# Minibinder contacts with a Methanosarcina Mrr-like domain protein

## The starting design

The starting design is a 78-residue, four-helix minibinder aimed at a Methanosarcina protein containing the N-terminal domain of an Mrr-like restriction system protein. All structures and binding effects described here come from computation rather than experiment.

Target: MGEKINLPCFENVISQAVKYLYIYEKCTYSDLEKILIGNFKIGNDFQQENLKAKTLEFKNEIYWVHKYLKLIQFLQLDPEGFILISSKGKDFLENATLKRASWKILIT

Starting binder: QKLSLEEALAKFMRFFQSGDDDPDDDEAMQAFVENVPDEILFEFFSAFARRKDPREAYKLAMALAERRARRRRRAARQ

In silico complex, binder last:
């Protein structure tokens, strides 16, 4: 096994997902996946076997990030299945930026 | 009426085993969220996403939440 690529922690994936949706307000799930994979440079592993495994594990993490965000009402689905940021999610991000507090502290 | 933590975990396990976006699954997930403290909920989803075993994720999340509570109680006495 060559170099390890640590998967991003759950809090960081949440932060990037909410930041992206704050700017663009709406995306497909596929768009969200592509953006997060790009932002965390998951596809930059030169080992092909590890790349497939790491990408699959990160996609699984994204799935549970979006489920979590939906449960705490930071995200919504419209009737066509697009992911939308809620006003609760927008307010949270604006509050976090203003107070410079960690995402985890503000959630709790 | 609040569910016990065991009952809330059992509802989450059904959601995981169903494997889709059924509206009843959303209701089960909401019941889970309502009966699990926010700190434990965050740690649970974080651990579950990595391990894919909700029982082990729950045990880890509970242990982390208890450790943090003990540290806060100790700090408050000083």
């Amino acid at each position: 096994m060559g170099e390890k690529i640590n998967l991003p922690c759950f809090e960081n994936v949440i932060s990037q997902a909410v930041k992206y949706l704050y700017i663009y307000e709406k995306c497909t799930y596929s768009d969200l996946e592509k953006i997060l994979i790009g932002n965390f440079k998951i596809g930059n592993d030169f080992q092909q076997e590890n790349l497939k495994a790491k990408t699959l594990e990160f996609k699984n993490e994204i799935y549970w990030v979006h489920k979590y965000l939906k449960l705490i009402q930071f995200l919504q689905l419209d009737p066509e299945g697009f992911i939308l940021i809620s006003s609760k999610g927008k307010d949270f991000l604006e509050n976090a930026t203003l107070k410079r507090a960690s995402w985890k502290i503000l959630i709790t | 009426q609040k569910l016990s933590l065991e009952e809330a975990l059992a509802k989450f396990m059904r959601f995981f085993q169903s494997g889709d976006d059924d509206p009843d699954d959303d209701e089960a997930m909401q019941a889970f969220v309502e009966n699990v403290p926010d700190e434990i909920l965050f740690e649970f989803f974080s651990a579950f996403a990595r391990r894919k075993d909700p029982r082990e994720a729950y045990k880890l999340a509970m242990a982390l939440a208890e450790r943090r509570a003990r540290r806060r109680r100790r700090a408050a006495r000083q």

Binder helix 3 makes most of the contacts, laying Phe42, Phe45 and Ala49 across a largely aromatic target surface that includes Phe10, Trp64 and Tyr68. Binder helix 1 touches target Trp64, and helix 2 touches target Leu71. Edits always refer to the binder, and the starting design serves as the first lead.

## Contacts around target Trp64 and Leu71

Design 1 is F16K + E27R + M29S. Binder Phe16 rests on target Trp64 and Met29 on target Leu71, while Glu27 has no lasting partner. The design scores above the start and becomes the current lead. Lys16 still lies against the tryptophan, Ser29 only grazes the leucine, and Arg27 stays free. Binder Asp20 gains a hydrogen bond to target His66, contact with Leu77 and a salt bridge to Lys70, replacing the bridge from binder Asp26. These polar contacts may explain the gain, though no single edit can be credited.

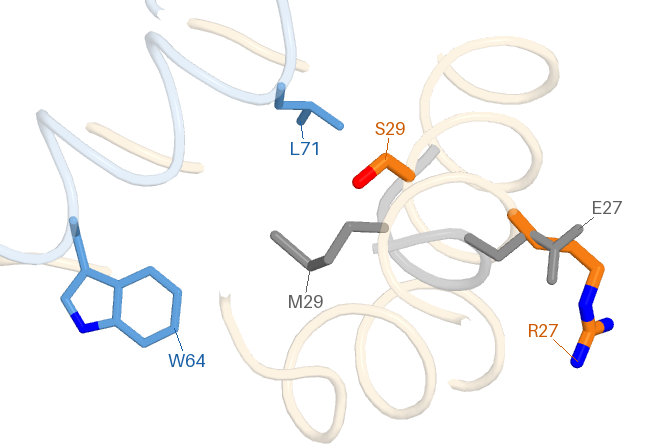
M29S and E27R are shown with target Trp64 and Leu71, with old side chains in gray, new ones in orange and target residues in blue. Here and below, any dashes link polar atoms that lie close in one sampled model; the text goes by what most predictions agree on, which may be fewer bonds.

Design 2 carries E39T + F45Y. Binder Glu39 brushes target Thr108, and Phe45 sits among target Phe10, Trp64, Tyr68 and Leu71. It ranks lower than the current lead. Tyr45 keeps those neighbors and adds target Lys67, Thr39 makes no stable contact, and binder Asp25 loses a salt bridge to target Lys70. The added hydroxyl may be costly in so nonpolar a site.

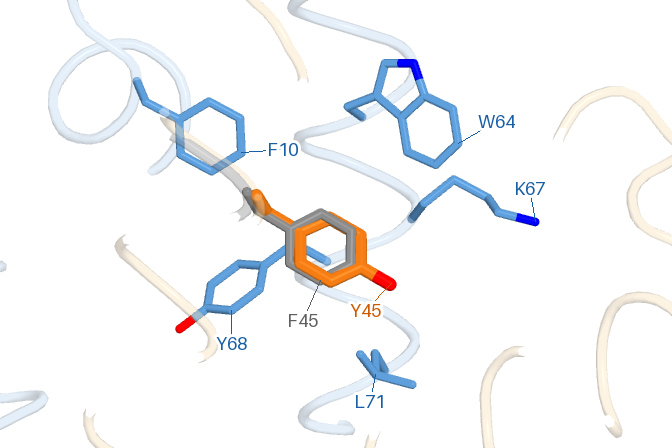
F45Y is shown with target Phe10, Trp64, Lys67, Tyr68 and Leu71.

In design 3, K16R + V33I + E39Q alters binder residues that touch target Trp64, Leu71 and, faintly, Thr108, respectively. The combination is computed to be unfavorable. Each replacement keeps the same partner, so the contacts do not explain the decline.

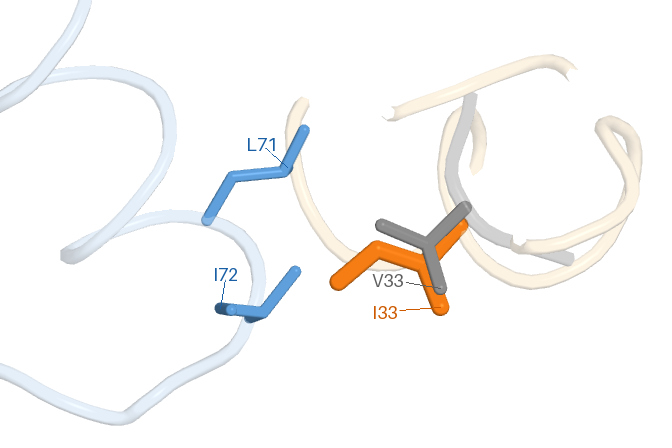
V33I is shown with target Leu71 and Ile72.

Design 4, S29M + F48Y, restores methionine where binder Ser29 grazes target Leu71 and replaces Phe48, which lies against target Trp64. It is predicted to bind far worse. Met29 regains the leucine and Tyr48 stays on the tryptophan, but binder Asp20 loses target His66, Lys70 and Leu77. Those contacts appeared when Met29 was removed, so its bulk may interfere with them, although the new hydroxyl at 48 could also be responsible.

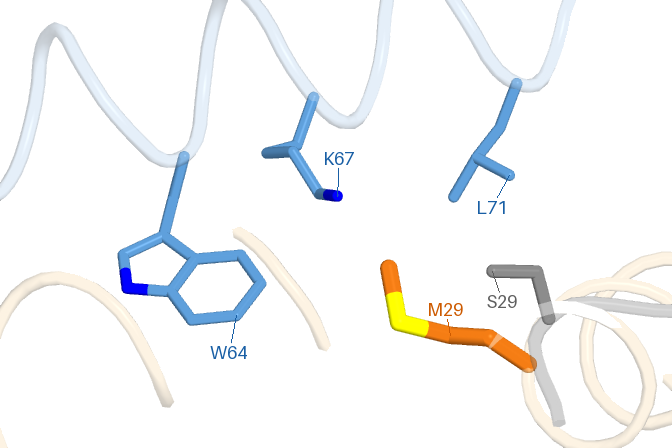
S29M is shown with target Trp64, Lys67 and Leu71, with the old binder superposed on the new pose.

## Helix 3 and its neighbors

Design 5 introduces S46L + K52R. Binder Ser46 contacts target Phe10, and Lys52 forms a salt bridge with target Glu57 in the current lead. The pair scores far below that lead. The binder shifts, with Leu46 still on the target phenylalanine and Arg52 left without a partner. Position 46 may have room only for a small side chain.

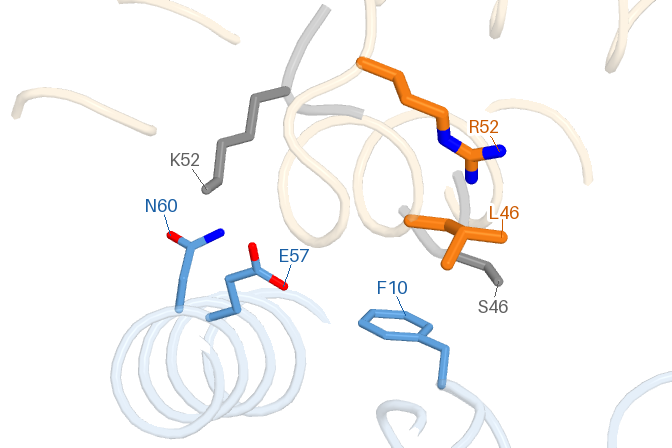
S46L and K52R are shown with target Phe10, Glu57 and Asn60.

Design 6 is L41F + R50F. Binder Leu41 touches target Tyr68 and Leu71. Binder Arg50 lies along target Leu7, hydrogen-bonds to the backbone of Leu7 and Pro8, and pairs with Glu61. The edits are predicted to be very harmful, and no reliable placement of the binder emerges. Phenylalanine can supply neither the arginine's hydrogen bonds nor its charge, a plausible cause, though a ring at 41 may also crowd the interface.

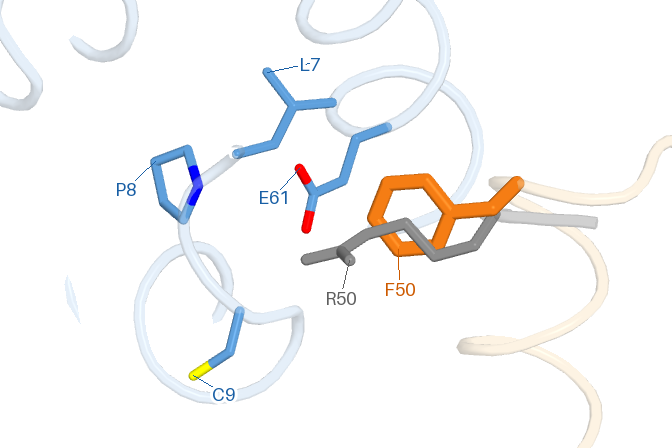
R50F is shown with target Leu7, Pro8, Cys9 and Glu61.

Design 7 combines F15T + K16A + F32Y. Binder Phe15 touches target Lys67 and Leu71, Lys16 touches Trp64, and Phe32 also reaches Leu71. It ranks much lower. In a shifted pose, Thr15 and Tyr32 leave the target, Ala16 hardly reaches the tryptophan, and binder Asp20 loses its partners. Smaller or more polar side chains probably leave this nonpolar flank poorly covered.

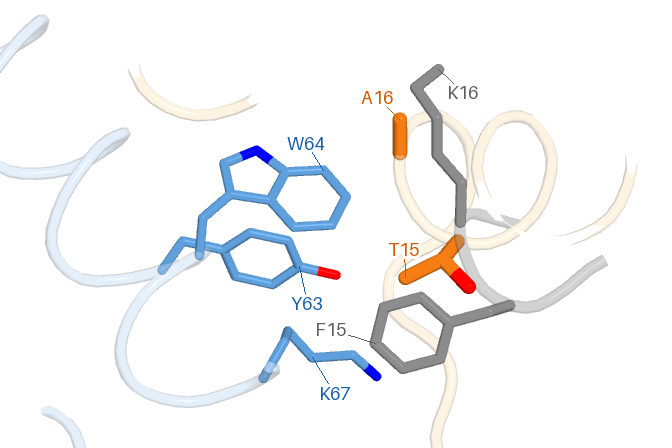
F15T and K16A are shown with target Tyr63, Trp64 and Lys67, with the old binder superposed on the new pose.

In design 8, F15M + S46V + R50N replaces the binder's ring on target Lys67 and Leu71, its serine on Phe10, and its arginine at Leu7, Pro8 and Glu61. Predicted binding is far worse, and the model cannot place the binder with confidence. Asparagine can form hydrogen bonds but is short and neutral, so it probably cannot stand in for arginine. The other edits may contribute.

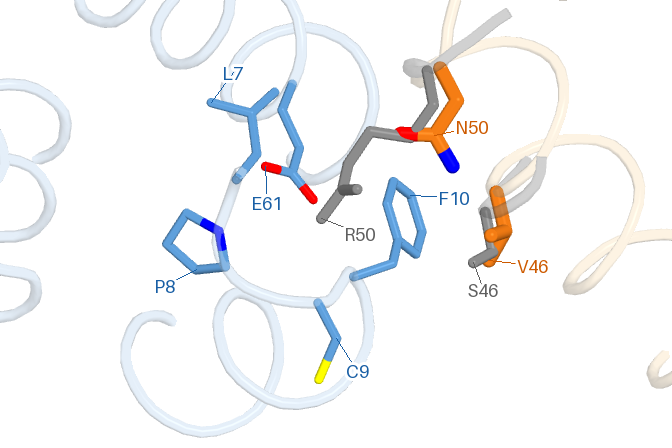
R50N and S46V are shown with target Leu7, Pro8, Cys9, Phe10 and Glu61.

Design 9 makes S18D + F45Q + K52Y. Binder Ser18 has a backbone hydrogen bond to target Lys67, Phe45 fills the central aromatic site, and Lys52 pairs with target Glu57. The result is computed to be strongly unfavorable. The binder moves and Asp18 disengages. Gln45 keeps target Phe10 and Tyr68 and reaches Ile14, but gives up Trp64 and Leu71, while Tyr52 settles on Phe10 and Trp64. A flexible amide is likely a poor substitute for the central ring.

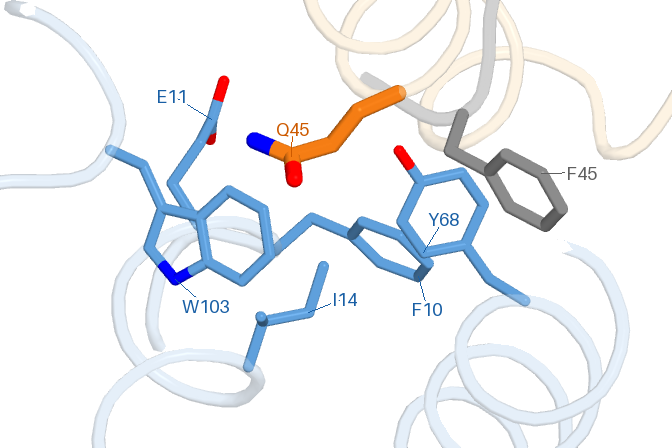
F45Q is shown with target Phe10, Glu11, Ile14, Tyr68 and Trp103, with the old binder superposed on the new pose.

Design 10, F45Y + F48Y, adds a hydroxyl to each of two binder rings that touch target Trp64. It falls far below the current lead and yields no dependable pose. As in designs 2 and 4, burying a hydroxyl without a good partner may be the penalty.

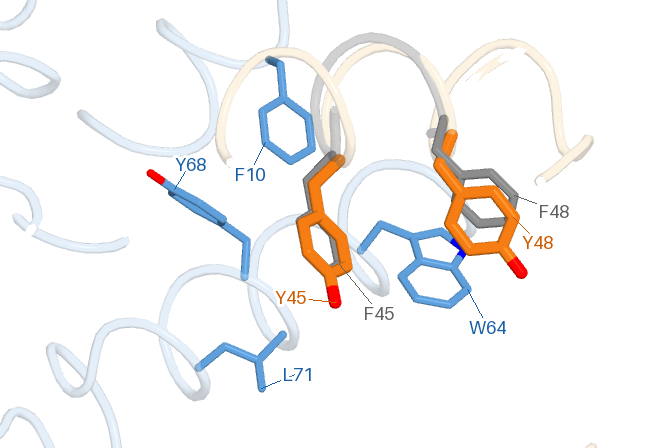
F45Y and F48Y are shown with target Phe10, Trp64, Tyr68 and Leu71.

Design 11 is E43W + K52G. Binder Glu43 has no persistent target contact, whereas Lys52 pairs with target Glu57. The edits are predicted to be highly harmful, leaving the binder's position uncertain. With no contacts to inspect, the cause is unclear. Tryptophan removes a negative charge near target Lys104, and glycine may loosen the loop after helix 3.

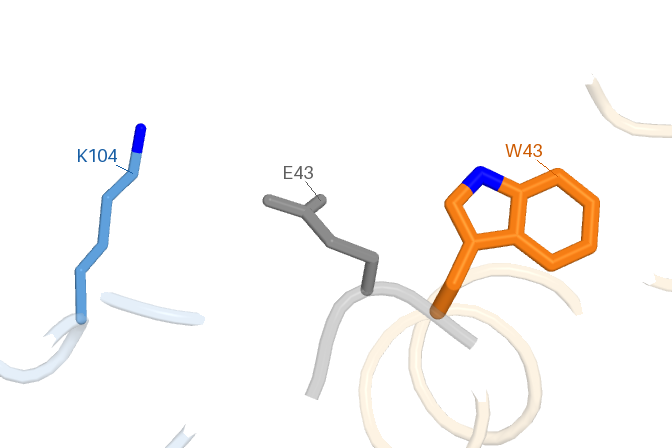
E43W is shown with target Lys104.

Design 12 carries D38P + L41I near the beginning of helix 3, where binder Asp38 skims target Ile107 and Leu41 touches Tyr68 and Leu71. It ranks higher and becomes the current lead. The pose shifts, with Ile41 keeping only the tyrosine and Pro38 making no stable contact. Binder Asp21 gains salt bridges to target Lys67 and Lys70, and binder Lys16 reaches target Tyr63, while Asp20 releases His66 and Lys70. Proline often suits a helix's first turn and may steady this one, but its effect cannot be separated from that of isoleucine.

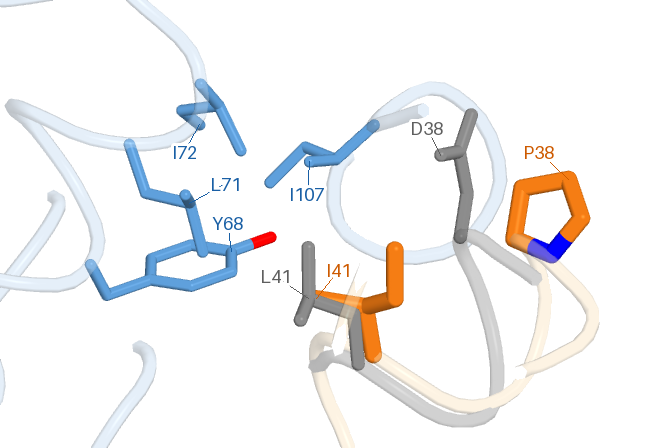
L41I and D38P are shown with target Tyr68, Leu71, Ile72 and Ile107.

## Helix 1 and the interface rim

Design 13 is F15L + D25F. In the current lead, binder Phe15 has no lasting target contact, while Asp25 hydrogen-bonds to target Tyr63 and lies against Tyr63, Trp64 and Lys67. The design is predicted to bind worse. Leu15 just reaches the tryptophan, Phe25 retains only the lysine, and binder Asp21 loses its bridge to target Lys70. An acidic loop probably suits this lysine-bearing edge better than one carrying a nonpolar ring.

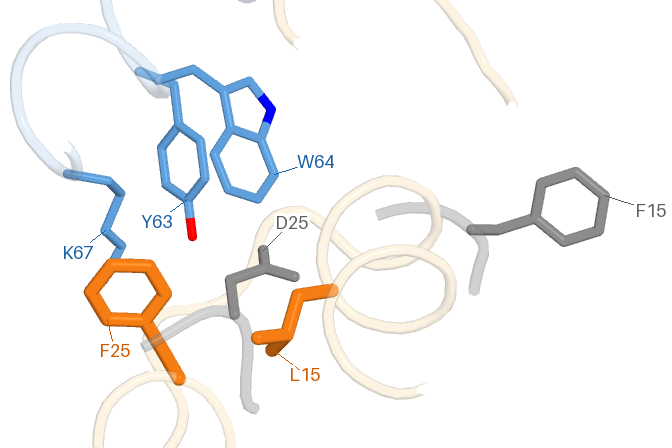
D25F and F15L are shown with target Tyr63, Trp64 and Lys67.

Design 14 makes A10S + K52S. Binder Ala10 has no regular target partner, and Lys52 now only brushes target Glu57 and Asn60. The pair is predicted to be helpful, making this the current lead. Neither serine engages the target. The binder shifts so that Phe15 and Phe32 meet target Leu71 and Phe45 reaches Lys67, while Asp21 loses its salt bridges. The benefit appears indirect, perhaps through better nonpolar packing, and this pose evidently needs no positive charge at 52.

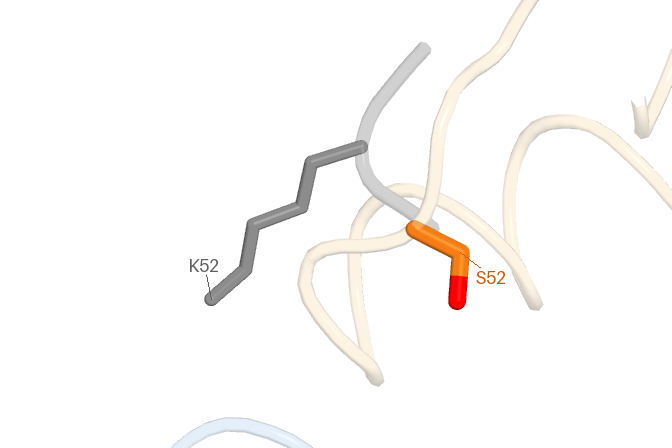
K52S is shown with the old binder superposed on the new pose, and no target residue is near enough to draw.

Design 15 combines F12Y + S46N + F48Y. Binder Phe12 and Phe48 both rest on target Trp64, and Ser46 on target Phe10. It scores far below the current lead. Tyr12 gains hydrogen bonds to target Asn60 and Trp64, and Asn46 to the backbone of Phe10. However, the binder moves, Tyr48 leaves the tryptophan, and Phe15 and Phe32 lose target Leu71. The new hydrogen bonds seem not to repay the disrupted packing.

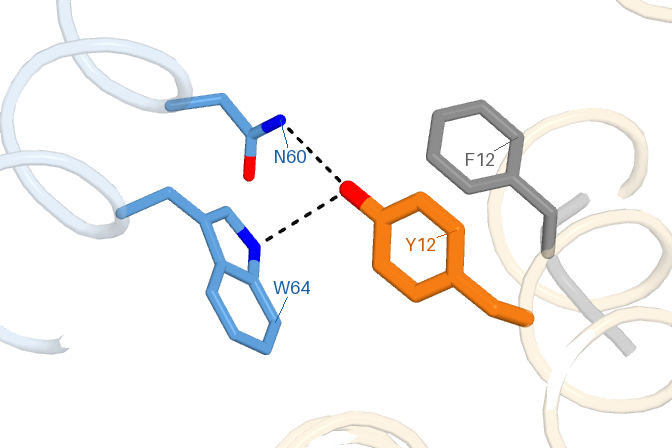
F12Y is shown with target Asn60 and Trp64, with the old binder superposed on the new pose.

Design 16 applies F15L + D25F to the current lead, in which binder Phe15 touches target Leu71 and Asp25 has no stable partner. It ranks lower. Leu15 moves to target Trp64 and Phe25 meets Lys67, while binder Phe32 loses target Leu71 and Arg68 approaches the like-charged target Lys104. Since this pair is unfavorable in both settings, the hydrogen bond lost in design 13 is unlikely to be the whole explanation.

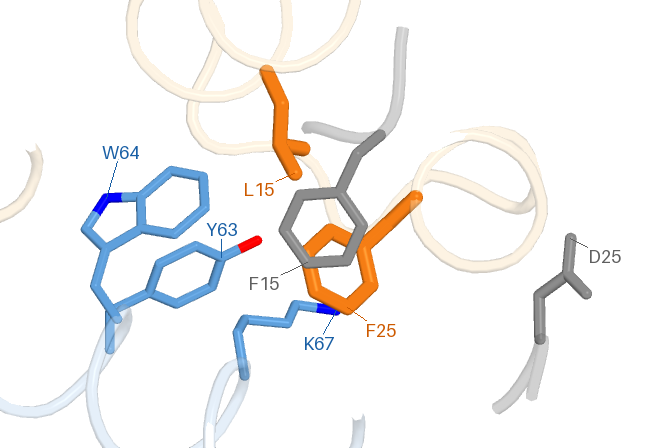
F15L and D25F are shown with target Tyr63, Trp64 and Lys67, with the old binder superposed on the new pose.

## The whole interface

Design 14 is the best overall, carrying A10S + F16K + E27R + M29S + D38P + L41I + K52S. It is predicted to bind far better than the start, with a confidently modelled interface.

Final binder: QKLSLEEALSKFMRFKQSGDDDPDDDRASQAFVENVPPEIIFEFFSAFARRSDPREAYKLAMALAERRARRRRRAARQ

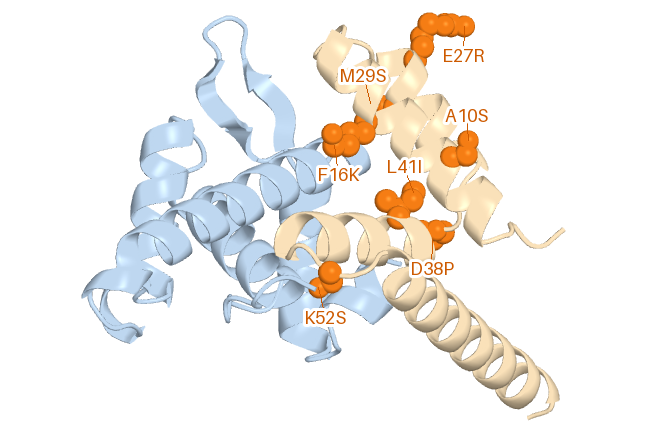
The final complex is shown with the target in pale blue, the binder in pale orange and side chains that differ from the start as orange spheres.

## What the target wants

The predictions favor a nonpolar core centered on binder helix 3. Phe42 and Phe45 cover target Phe10 and Tyr68, with Ile41 alongside. Binder Phe12, Phe45, Phe48 and Lys16 surround target Trp64, while Phe15, Phe32 and Val33 cover target Leu71. Small residues fit next to target Phe10, namely binder Ser46 and Ala49, the latter also forming a backbone hydrogen bond to target Asn60.

At the edge, the predictions favor the long, positive Arg50, which reaches both the backbone of target Leu7 and Pro8 and the charge of Glu61. In the final model, binder Glu43 also pairs with target Lys104, and Arg51 with target Glu57. Serine at 29 and 52 and proline at 38 belong to favorable combinations.

The predictions disfavor polar replacements for Phe45 or Phe48, even tyrosine, as well as larger residues at 46 and the loss of Arg50 or Phe15. Each of these was tested only alongside other edits, so they are recurring patterns rather than isolated effects.